# Fitting an antibody to a Vibrionaceae regulator

A lone phenylalanine stands out among the arginines at this site on the target, a regulator protein from Vibrionaceae, or possibly one domain of it. The binder is an antibody Fv. All structures and changes in binding here come from computation, not experiment.

Target sequence: MTRKITENYIFRRFVCGLSRDETAKLCFKSVRTVTRWDSGQTIPPECRRLMKLYSNREITTHEAWNGWRISKEGLITPNGWCLTPDRILTGHALLEIGAGPDSKNNTLIIKTARLLKDVPHTR

Starting design: VH: QVQLVESGGGVVQPGRSLRLSCAASGFTSGDDTMHWVRQAPGKGLEWVAVILQSIGFRYSVDSVKGRFTISRDNSKNTLFLQMNSLRAEDTAVYYCAKVSDELLDYDALAVWGQGTTVTVSS VL: QSVLTQPPSVSAAPGQKVTISCSGSSSNIGDNEVSWYQQLPGTAPKLLIYDDNKRLSGIPDRFSGSKSGTSTTLGITGLQTGDEADYYCGTEGPSNAFLVFGGGTKLTVL

Backbone model:
């Protein structure tokens, strides 16, 4: 009897990014149970939901958000930038400051962002 | 007995493309994984990509994701690695490898080719 | 540094025994079967051991594999000069790789 790659194996390991040990801990199951899922046994719906929630996943199916994902650290943009909660709030606050009558601040913010576009992101 | 022969290696400049081929002979099943594994000069083995054609599964290591594409033509018993946007760190001997039909164990590579050399340099 | 840790080199005299270790974690070696590969100088790797301790057909019984927890060992008895090679352990990789190999161990037979 041989082990083959199954849809459950692909889901756990590559869609969710979870090891057998991590999955077992997450779902309150044994590693043997996770091995049986990998071999084709049905994953209980509650376990499948937990695994998907823990993993990086798409935010929504709406076209405007294509390529956006959520991770433990923040929102992942289609080009790979990680927008932490602090970065999102800071960016919004900077735009709010410039939303008043001072359009020069908005221009400076945009120019500064364009100058930084070629700097590699760190996460 | 299955034999694998790689071809398509060579010397290219960074940013260029190469396409590697792996011809299989003596092979009767298409429901097995096939792999590319590389070895930089003086270094160890690094897994690069896998394909299981029967279910459309393809996966590659993060360092080559988006640049390398593994594919298989079962009618010609041929595995391919399309390598785009090549970098100096891609310099290596590239092996194709597979599990044997008797073992169908996706983590035991029983059959290996002799390798084809890719050198990326200015 | 490799996910799987092997000593960089080992040596022994002809006729003696050597062991080559490979250490990992519960998520790789602990949860998954280990394979061992031999790479003679200038050649492609060759599978020796699969499923932790099973020899591929045609491999002499002086090659053996064992696993305990998150560590695995290749044993070679009756060393011959032709055993001089690089040896790699391999197993299921993390989610960003299908397979992972150890860094390799150079065996010298003196």
């Amino acid at each position: 009897m041989t082990r083959k790659i199954t849809e459950n194996y692909i889901f756990r390991r590559f869609v969710c990014g979870l090891s057998r040990d991590e999955t077992a801990k997450l779902c309150f199951k044994s590693v043997r149970t996770v091995t049986r899922w990998d071999s084709g046994q049905t994953i209980p719906p509650e376990c499948r939901r937990l695994m998907k929630l823990y993993s990086n996943r798409e935010i929504t199916t709406h076209e405007a958000w294509n390529g956006w994902r959520i991770s433990k650290e923040g929102l992942i943009t289609p080009n790979g930038w990680c927008l932490t909660p602090d970065r999102i709030l800071t960016g919004h606050a900077l735009l709010e400051i410039g939303a008043g009558p001072d359009s020069k601040n908005n221009t400076l913010i945009i120019k500064t962002a364009r100058l930084l576009k070629d700097v590699p992101h760190t996460r | 007995q299955v034999q694998l022969v790689e071809s398509g290696g060579g010397v290219v400049q960074p940013g260029r493309s190469l396409r590697l081929s792996c011809a299989a002979s003596g092979f009767t099943s298409g429901d097995d994984t096939m792999h590319w594994v590389r070895q930089a000069p003086g270094k160890g083995l690094e897994w690069v990509a896998v394909i299981l054609q029967s279910i459309g599964f393809r996966y590659s290591v993060d360092s080559v994701k988006g640049r390398f594409t593994i594919s298989r033509d079962n009618s010609k018993n041929t595995l391919f690695l399309q390598m785009n946007s090549l970098r100096a760190e891609d310099t290596a001997v590239y092996y194709c490898a597979k599990v044997s039909d008797e073992l169908l164990d996706y983590d035991a590579l029983a059959v290996w080719g002799q390798g084809t050399t890719v050198t990326v340099s200015s | 540094q490799s996910v799987l840790t092997q000593p960089p080199s080992v040596s022994a005299a002809p006729g003696q025994k050597v062991t080559i270790s490979c250490s990992g974690s519960s998520s790789n070696i602990g949860d998954n079967e280990v394979s061992w590969y031999q790479q003679l100088p200038g050649t492609a790797p060759k599978l020796l051991i699969y499923d932790d301790n099973k020899r591929l057909s045609g491999i002499p019984d002086r090659f053996s594999g064992s696993k305990s927890g998150t560590s695995t060992t290749l044993g070679i008895t009756g060393l011959q000069t032709g055993d001089e090679a690089d040896y790699y352990c391999g197993t299921e990789g993390p989610s960003n790789a299908f397979l992972v190999f150890g860094g390799g161990t150079k065996l010298t037979v003196l």

Antibody residues carry H: for heavy chain or L: for light chain, and target residues have no prefix. Numbering runs sequentially along each chain.

## Mutant 1: H:L52Q

What happens when a CDR-H2 leucine becomes glutamine? The starting design cannot be placed reliably, so the leucine's contacts are unknown.

The calculation favors H:L52Q, which becomes the current lead. The glutamine rests against I5 and hydrogen-bonds to its backbone. Leucine's side chain cannot make that bond, which may explain the gain.

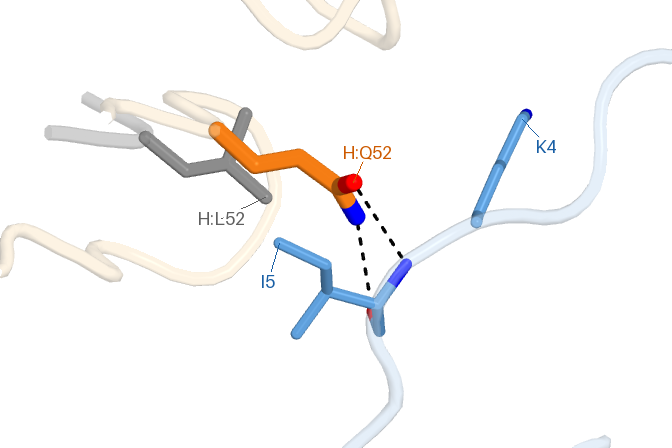
H:L52Q near K4 and I5, with the old side chain gray, the new one orange and target residues blue. Here and below, any dashes link polar atoms that lie close in one sampled model; the text follows the consensus of the predictions, so the two can differ.

## Mutant 2: H:F57T

How does threonine compare with H:F57, whose ring reaches from CDR-H2 to I5, I10 and F14?

This mutant is expected to be a much weaker binder and has no dependable pose. Threonine is probably too small and polar to cover this hydrophobic patch.

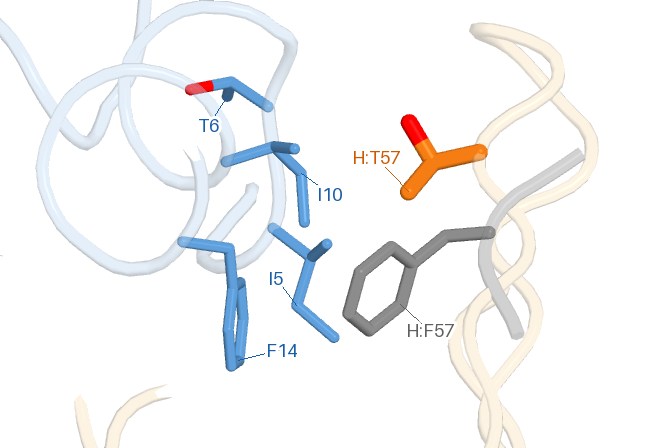
H:F57T beside I5, T6, I10 and F14.

## Mutant 3: L:E33Y and L:E92F

What if aromatic rings replace two glutamates? L:E33 in CDR-L1 forms salt bridges with R3 and R20. L:E92 in CDR-L3 pairs with R13 and R20 and hydrogen-bonds to Y9.

The calculation strongly disfavors the pair, and the antibody's placement becomes uncertain. Removing negative charge opposite the arginines is the likely cause, though neither mutation can be singled out.

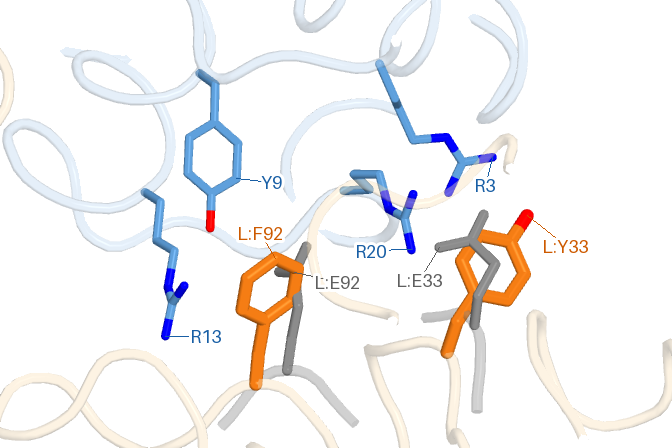
L:E33Y and L:E92F with R3, Y9, R13 and R20.

## Mutant 4: H:F57H

What does histidine do in place of the phenylalanine lying against I5, I10 and F14?

H:F57H is expected to hurt greatly, and no reliable complex emerges. A flat ring alone seems insufficient, since histidine is smaller and more polar than phenylalanine.

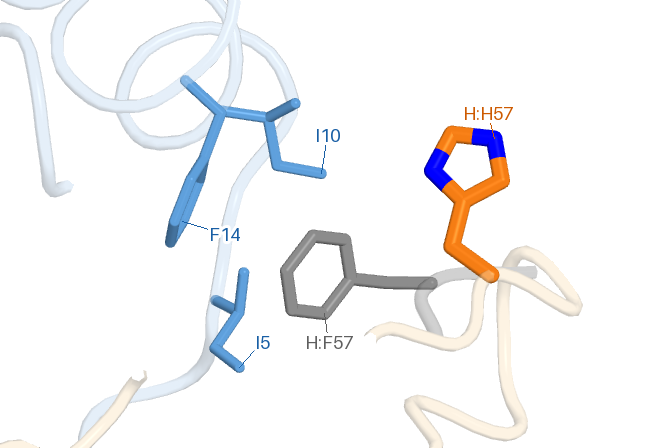
H:F57H, laid onto the current lead's pose, near I5, I10 and F14.

## Mutant 5: H:D105L and H:Y106S

How do leucine and serine fare side by side in CDR-H3? H:D105 forms a salt bridge with R3. H:Y106 bonds backbone to backbone with R3, lies along R3, K4, I5 and Y9, and hydrogen-bonds to R20.

A weaker binder is expected, with a pose too uncertain to interpret. Losing the tyrosine's broad surface is a plausible reason, but this mutant does not separate the mutations.

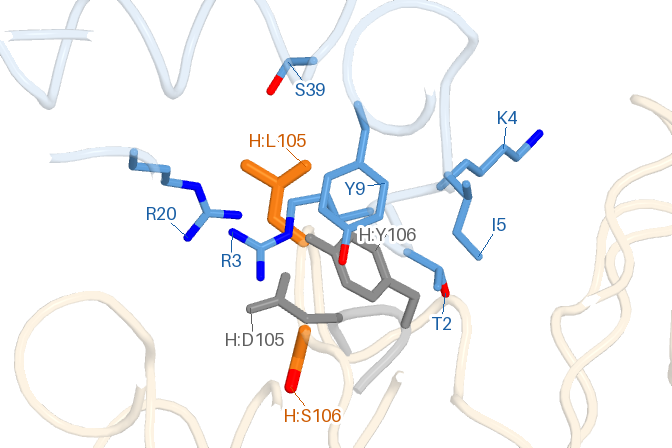
H:D105L and H:Y106S, laid onto the current lead's pose, near R3, K4, I5, Y9 and R20.

## Mutant 6: L:F98D

What follows from putting aspartate at L:F98? This CDR-L3 residue contacts I5, Y9 and F14, and its backbone hydrogen-bonds to R13.

The mutation is heavily disfavored by the calculation, which finds no convincing placement. Although the site is positively charged overall, an acid here probably sacrifices packing and puts charge against nonpolar surface.

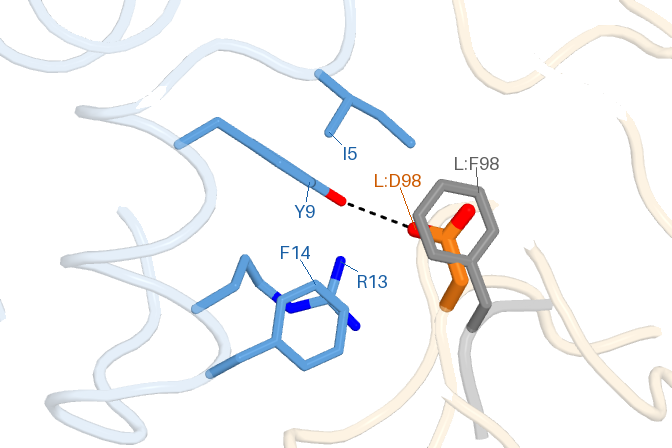
L:F98D among I5, Y9, R13 and F14.

## Mutant 7: H:Y106P

What if the only change is proline for H:Y106, the tyrosine that touches R3 through I5, Y9 and R20?

It is expected to hurt, and the new contacts cannot be assigned. Proline lacks both an aromatic ring and a backbone NH, so it may disrupt packing as well as the backbone pairing with R3.

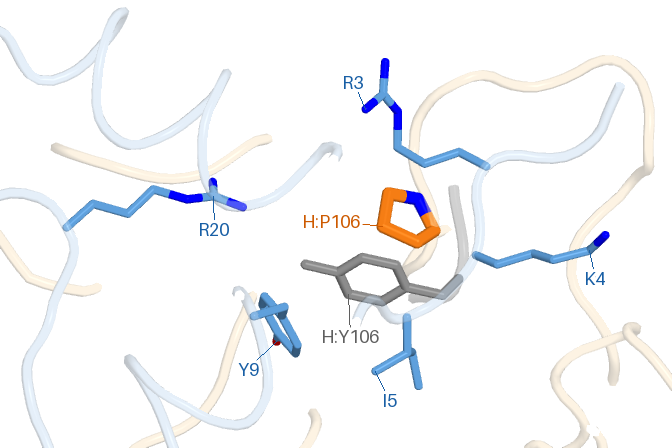
H:Y106P alongside R3, K4, I5, Y9 and R20.

## Mutant 8: L:D31E and L:P94S

How does the light chain respond to a longer acid in CDR-L1 and a serine in CDR-L3? L:D31 hydrogen-bonds to the backbone of D21, and the backbone of L:P94 to R13.

Predicted binding is about the same, so the current lead stays. L:E31 touches S19 and R20 and bonds to the R20 backbone, while L:S94 only grazes R13. Gains and losses may cancel.

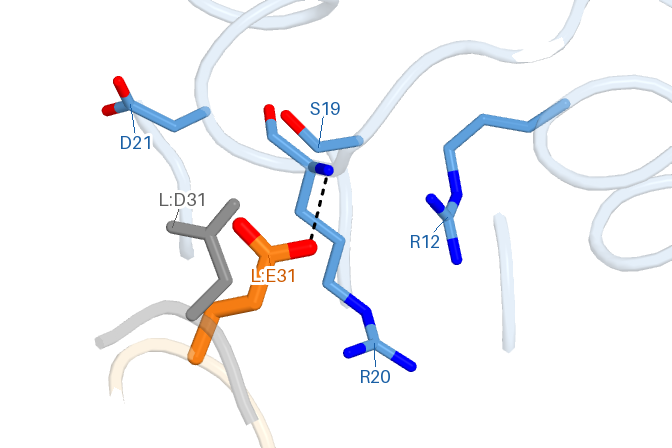
L:D31E near R12, S19, R20 and D21.

## Mutant 9: H:L103I and H:D105I

What do two isoleucines do in CDR-H3? H:L103 merely brushes M1 and T2, while H:D105 lies against R3 in a salt bridge.

This mutant is expected to be a much stronger binder and becomes the current lead. H:I105 sits against M1 and R3, while H:I103 hardly reaches M1. Nonpolar contact may be worth more here than the salt bridge, although either mutation could contribute.

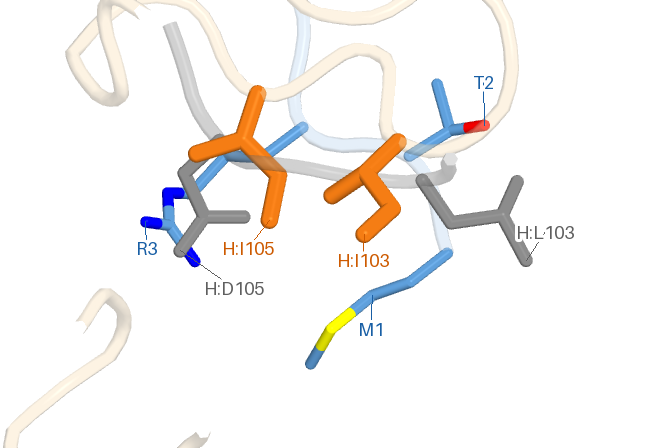
H:L103I and H:D105I beside M1, T2 and R3.

## Mutant 10: H:Q52N and H:Y106I

What comes of shortening H:Q52 to asparagine and changing H:Y106 to isoleucine? The glutamine bonds to the I5 backbone, and the tyrosine contacts R3, K4, I5 and Y9.

The combination is strongly disfavored by the calculation. H:N52 scarcely meets I5, and H:I106 keeps the backbone bond to R3 but loses its packing there. Elsewhere, the salt bridge from L:D51 to R3 disappears. Shorter reach at either position could be responsible.

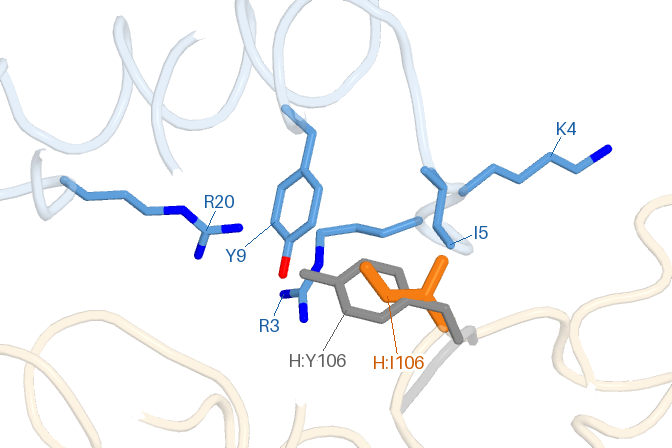
H:Y106I with R3, K4, I5, Y9 and R20.

## Mutant 11: H:I105L and L:P94G

How do leucine and glycine compare with H:I105, which contacts M1 and R3, and L:P94, which now only skims R13?

Together they are expected to help, and both enter the current lead. H:L105 touches T2 as well as M1 and R3, and the L:G94 backbone hydrogen-bonds to R13. Leucine's different branching, glycine's flexibility or both may allow a closer fit.

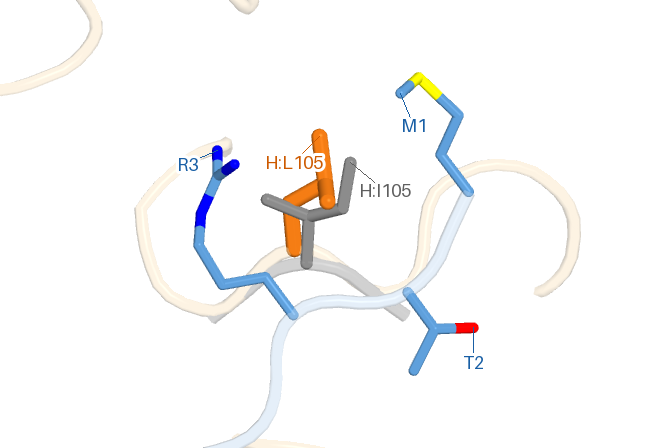
H:I105L beside M1, T2 and R3.

## Mutant 12: H:I55R and H:E102W

What if arginine replaces H:I55, the CDR-H2 neighbor of I5 and T6, and tryptophan replaces H:E102, which just grazes M1 from CDR-H3?

A far weaker binder is expected. H:R55 touches T6 and bonds to the I5 backbone, while H:Q52 loses its own bond there. H:W102 finds no lasting contact, and the links from H:D31 to K4 and H:L104 to M1 vanish. One or both bulky residues may unsettle their neighbors.

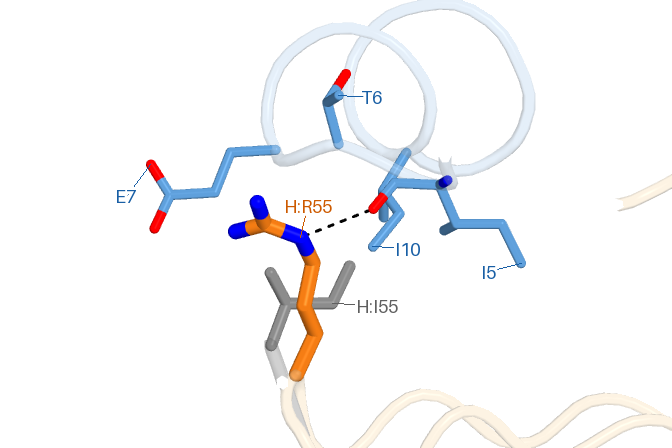
H:I55R near I5, T6, E7 and I10.

## Mutant 13: L:D31N and L:F98P

What is the effect of asparagine at L:D31 with proline at L:F98? The aspartate touches S19 and hydrogen-bonds with R20 and D21. The phenylalanine nestles among I5, Y9, R13 and F14.

The pair is expected to hurt severely and leaves no trustworthy pose. Losing the ring would fit the result for L:F98D, though removing a charge near R20 may also matter.

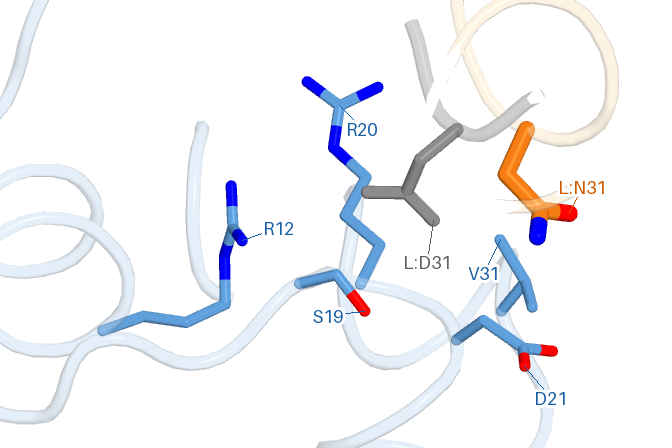
L:D31N near R12, S19, R20 and D21.

## Mutant 14: H:F57N and H:Y59W

What happens when one CDR-H2 side chain shrinks and another grows? H:F57 covers I5, I10 and F14, and H:Y59 touches F14.

The calculation disfavors the exchange. H:W59 now spans I5, I10 and F14, but H:N57 hardly meets I10, and H:I55 loses contact with I5 and T6. Tryptophan may partly stand in for the missing phenylalanine.

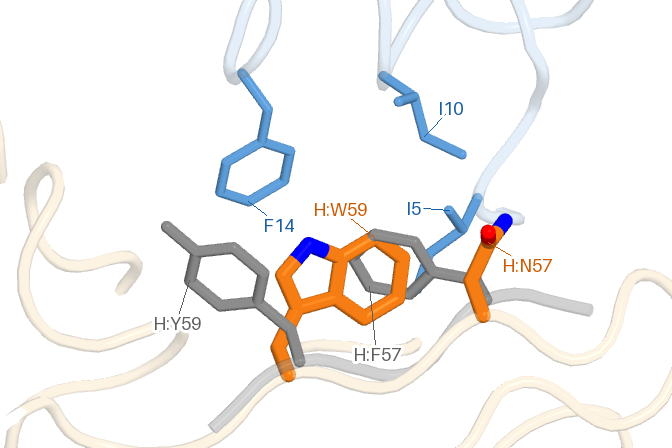
H:F57N and H:Y59W with I5, I10 and F14.

## Mutant 15: H:F57E and H:D107S

What if CDR-H2 gains an acid while CDR-H3 gives one up? H:F57 lies on I5, I10 and F14, and H:D107 forms a salt bridge with R3.

This mutant is expected to be a much weaker binder. The pose shifts, H:E57 touches only F14, H:S107 makes no stable contact, and H:Q52 leaves I5. Charge on the hydrophobic patch and the lost salt bridge are both plausible causes.

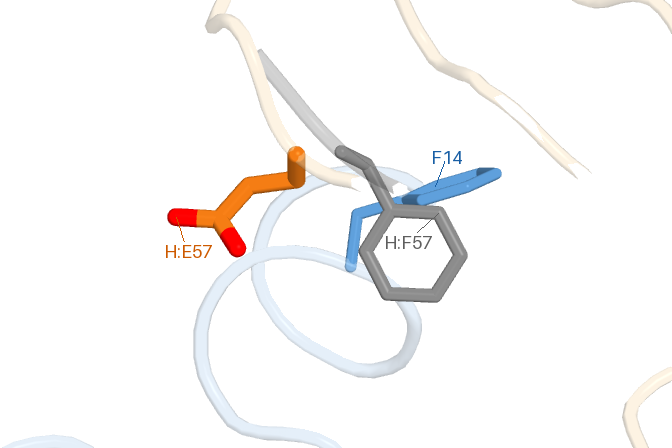
H:F57E near F14, with the current lead laid onto the mutant's pose.

## What does this target want from a binder?

Mutant 11 is the best overall, differing from the start by H:L52Q, H:L103I, H:D105L and L:P94G. It is expected to be a much stronger binder than the starting design, and its interface is modelled with moderate confidence.

Final design: VH: QVQLVESGGGVVQPGRSLRLSCAASGFTSGDDTMHWVRQAPGKGLEWVAVIQQSIGFRYSVDSVKGRFTISRDNSKNTLFLQMNSLRAEDTAVYYCAKVSDEILLYDALAVWGQGTTVTVSS VL: QSVLTQPPSVSAAPGQKVTISCSGSSSNIGDNEVSWYQQLPGTAPKLLIYDDNKRLSGIPDRFSGSKSGTSTTLGITGLQTGDEADYYCGTEGGSNAFLVFGGGTKLTVL

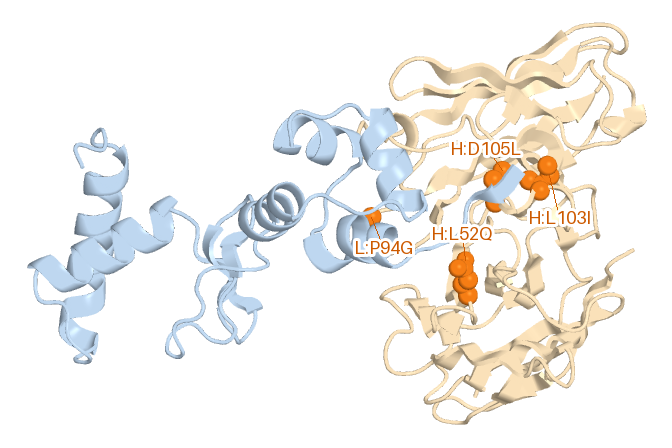
The final complex, with the target pale blue, the binder pale orange and side chains that differ from the start as orange spheres.

The predictions favor large nonpolar rings, H:F57 and L:F98, over the patch formed by I5, Y9, I10 and F14. Beside them, they favor glutamine at H:52, long enough to hydrogen-bond to the I5 backbone. Along the target's N-terminal strand, the preferred design pairs backbones through H:L104 and H:Y106, with an aliphatic side chain at H:105 and the tyrosine ring retained.

Acids meet the arginines: L:E33, L:D51 and H:D107 at R3, L:E33 also at R20, and L:E92 at R13, which the CDR-L3 backbone around L:G94 also holds. Support for these acids, the glycine and H:105 rests on modelled contacts and paired mutations, so their individual worth is less certain.

The predictions argue against small or polar replacements for the central aromatics, proline at H:106, stripping the light-chain glutamates together, and adding bulk at both H:55 and H:102. Negative charge appears useful where it meets a basic residue without displacing nonpolar packing.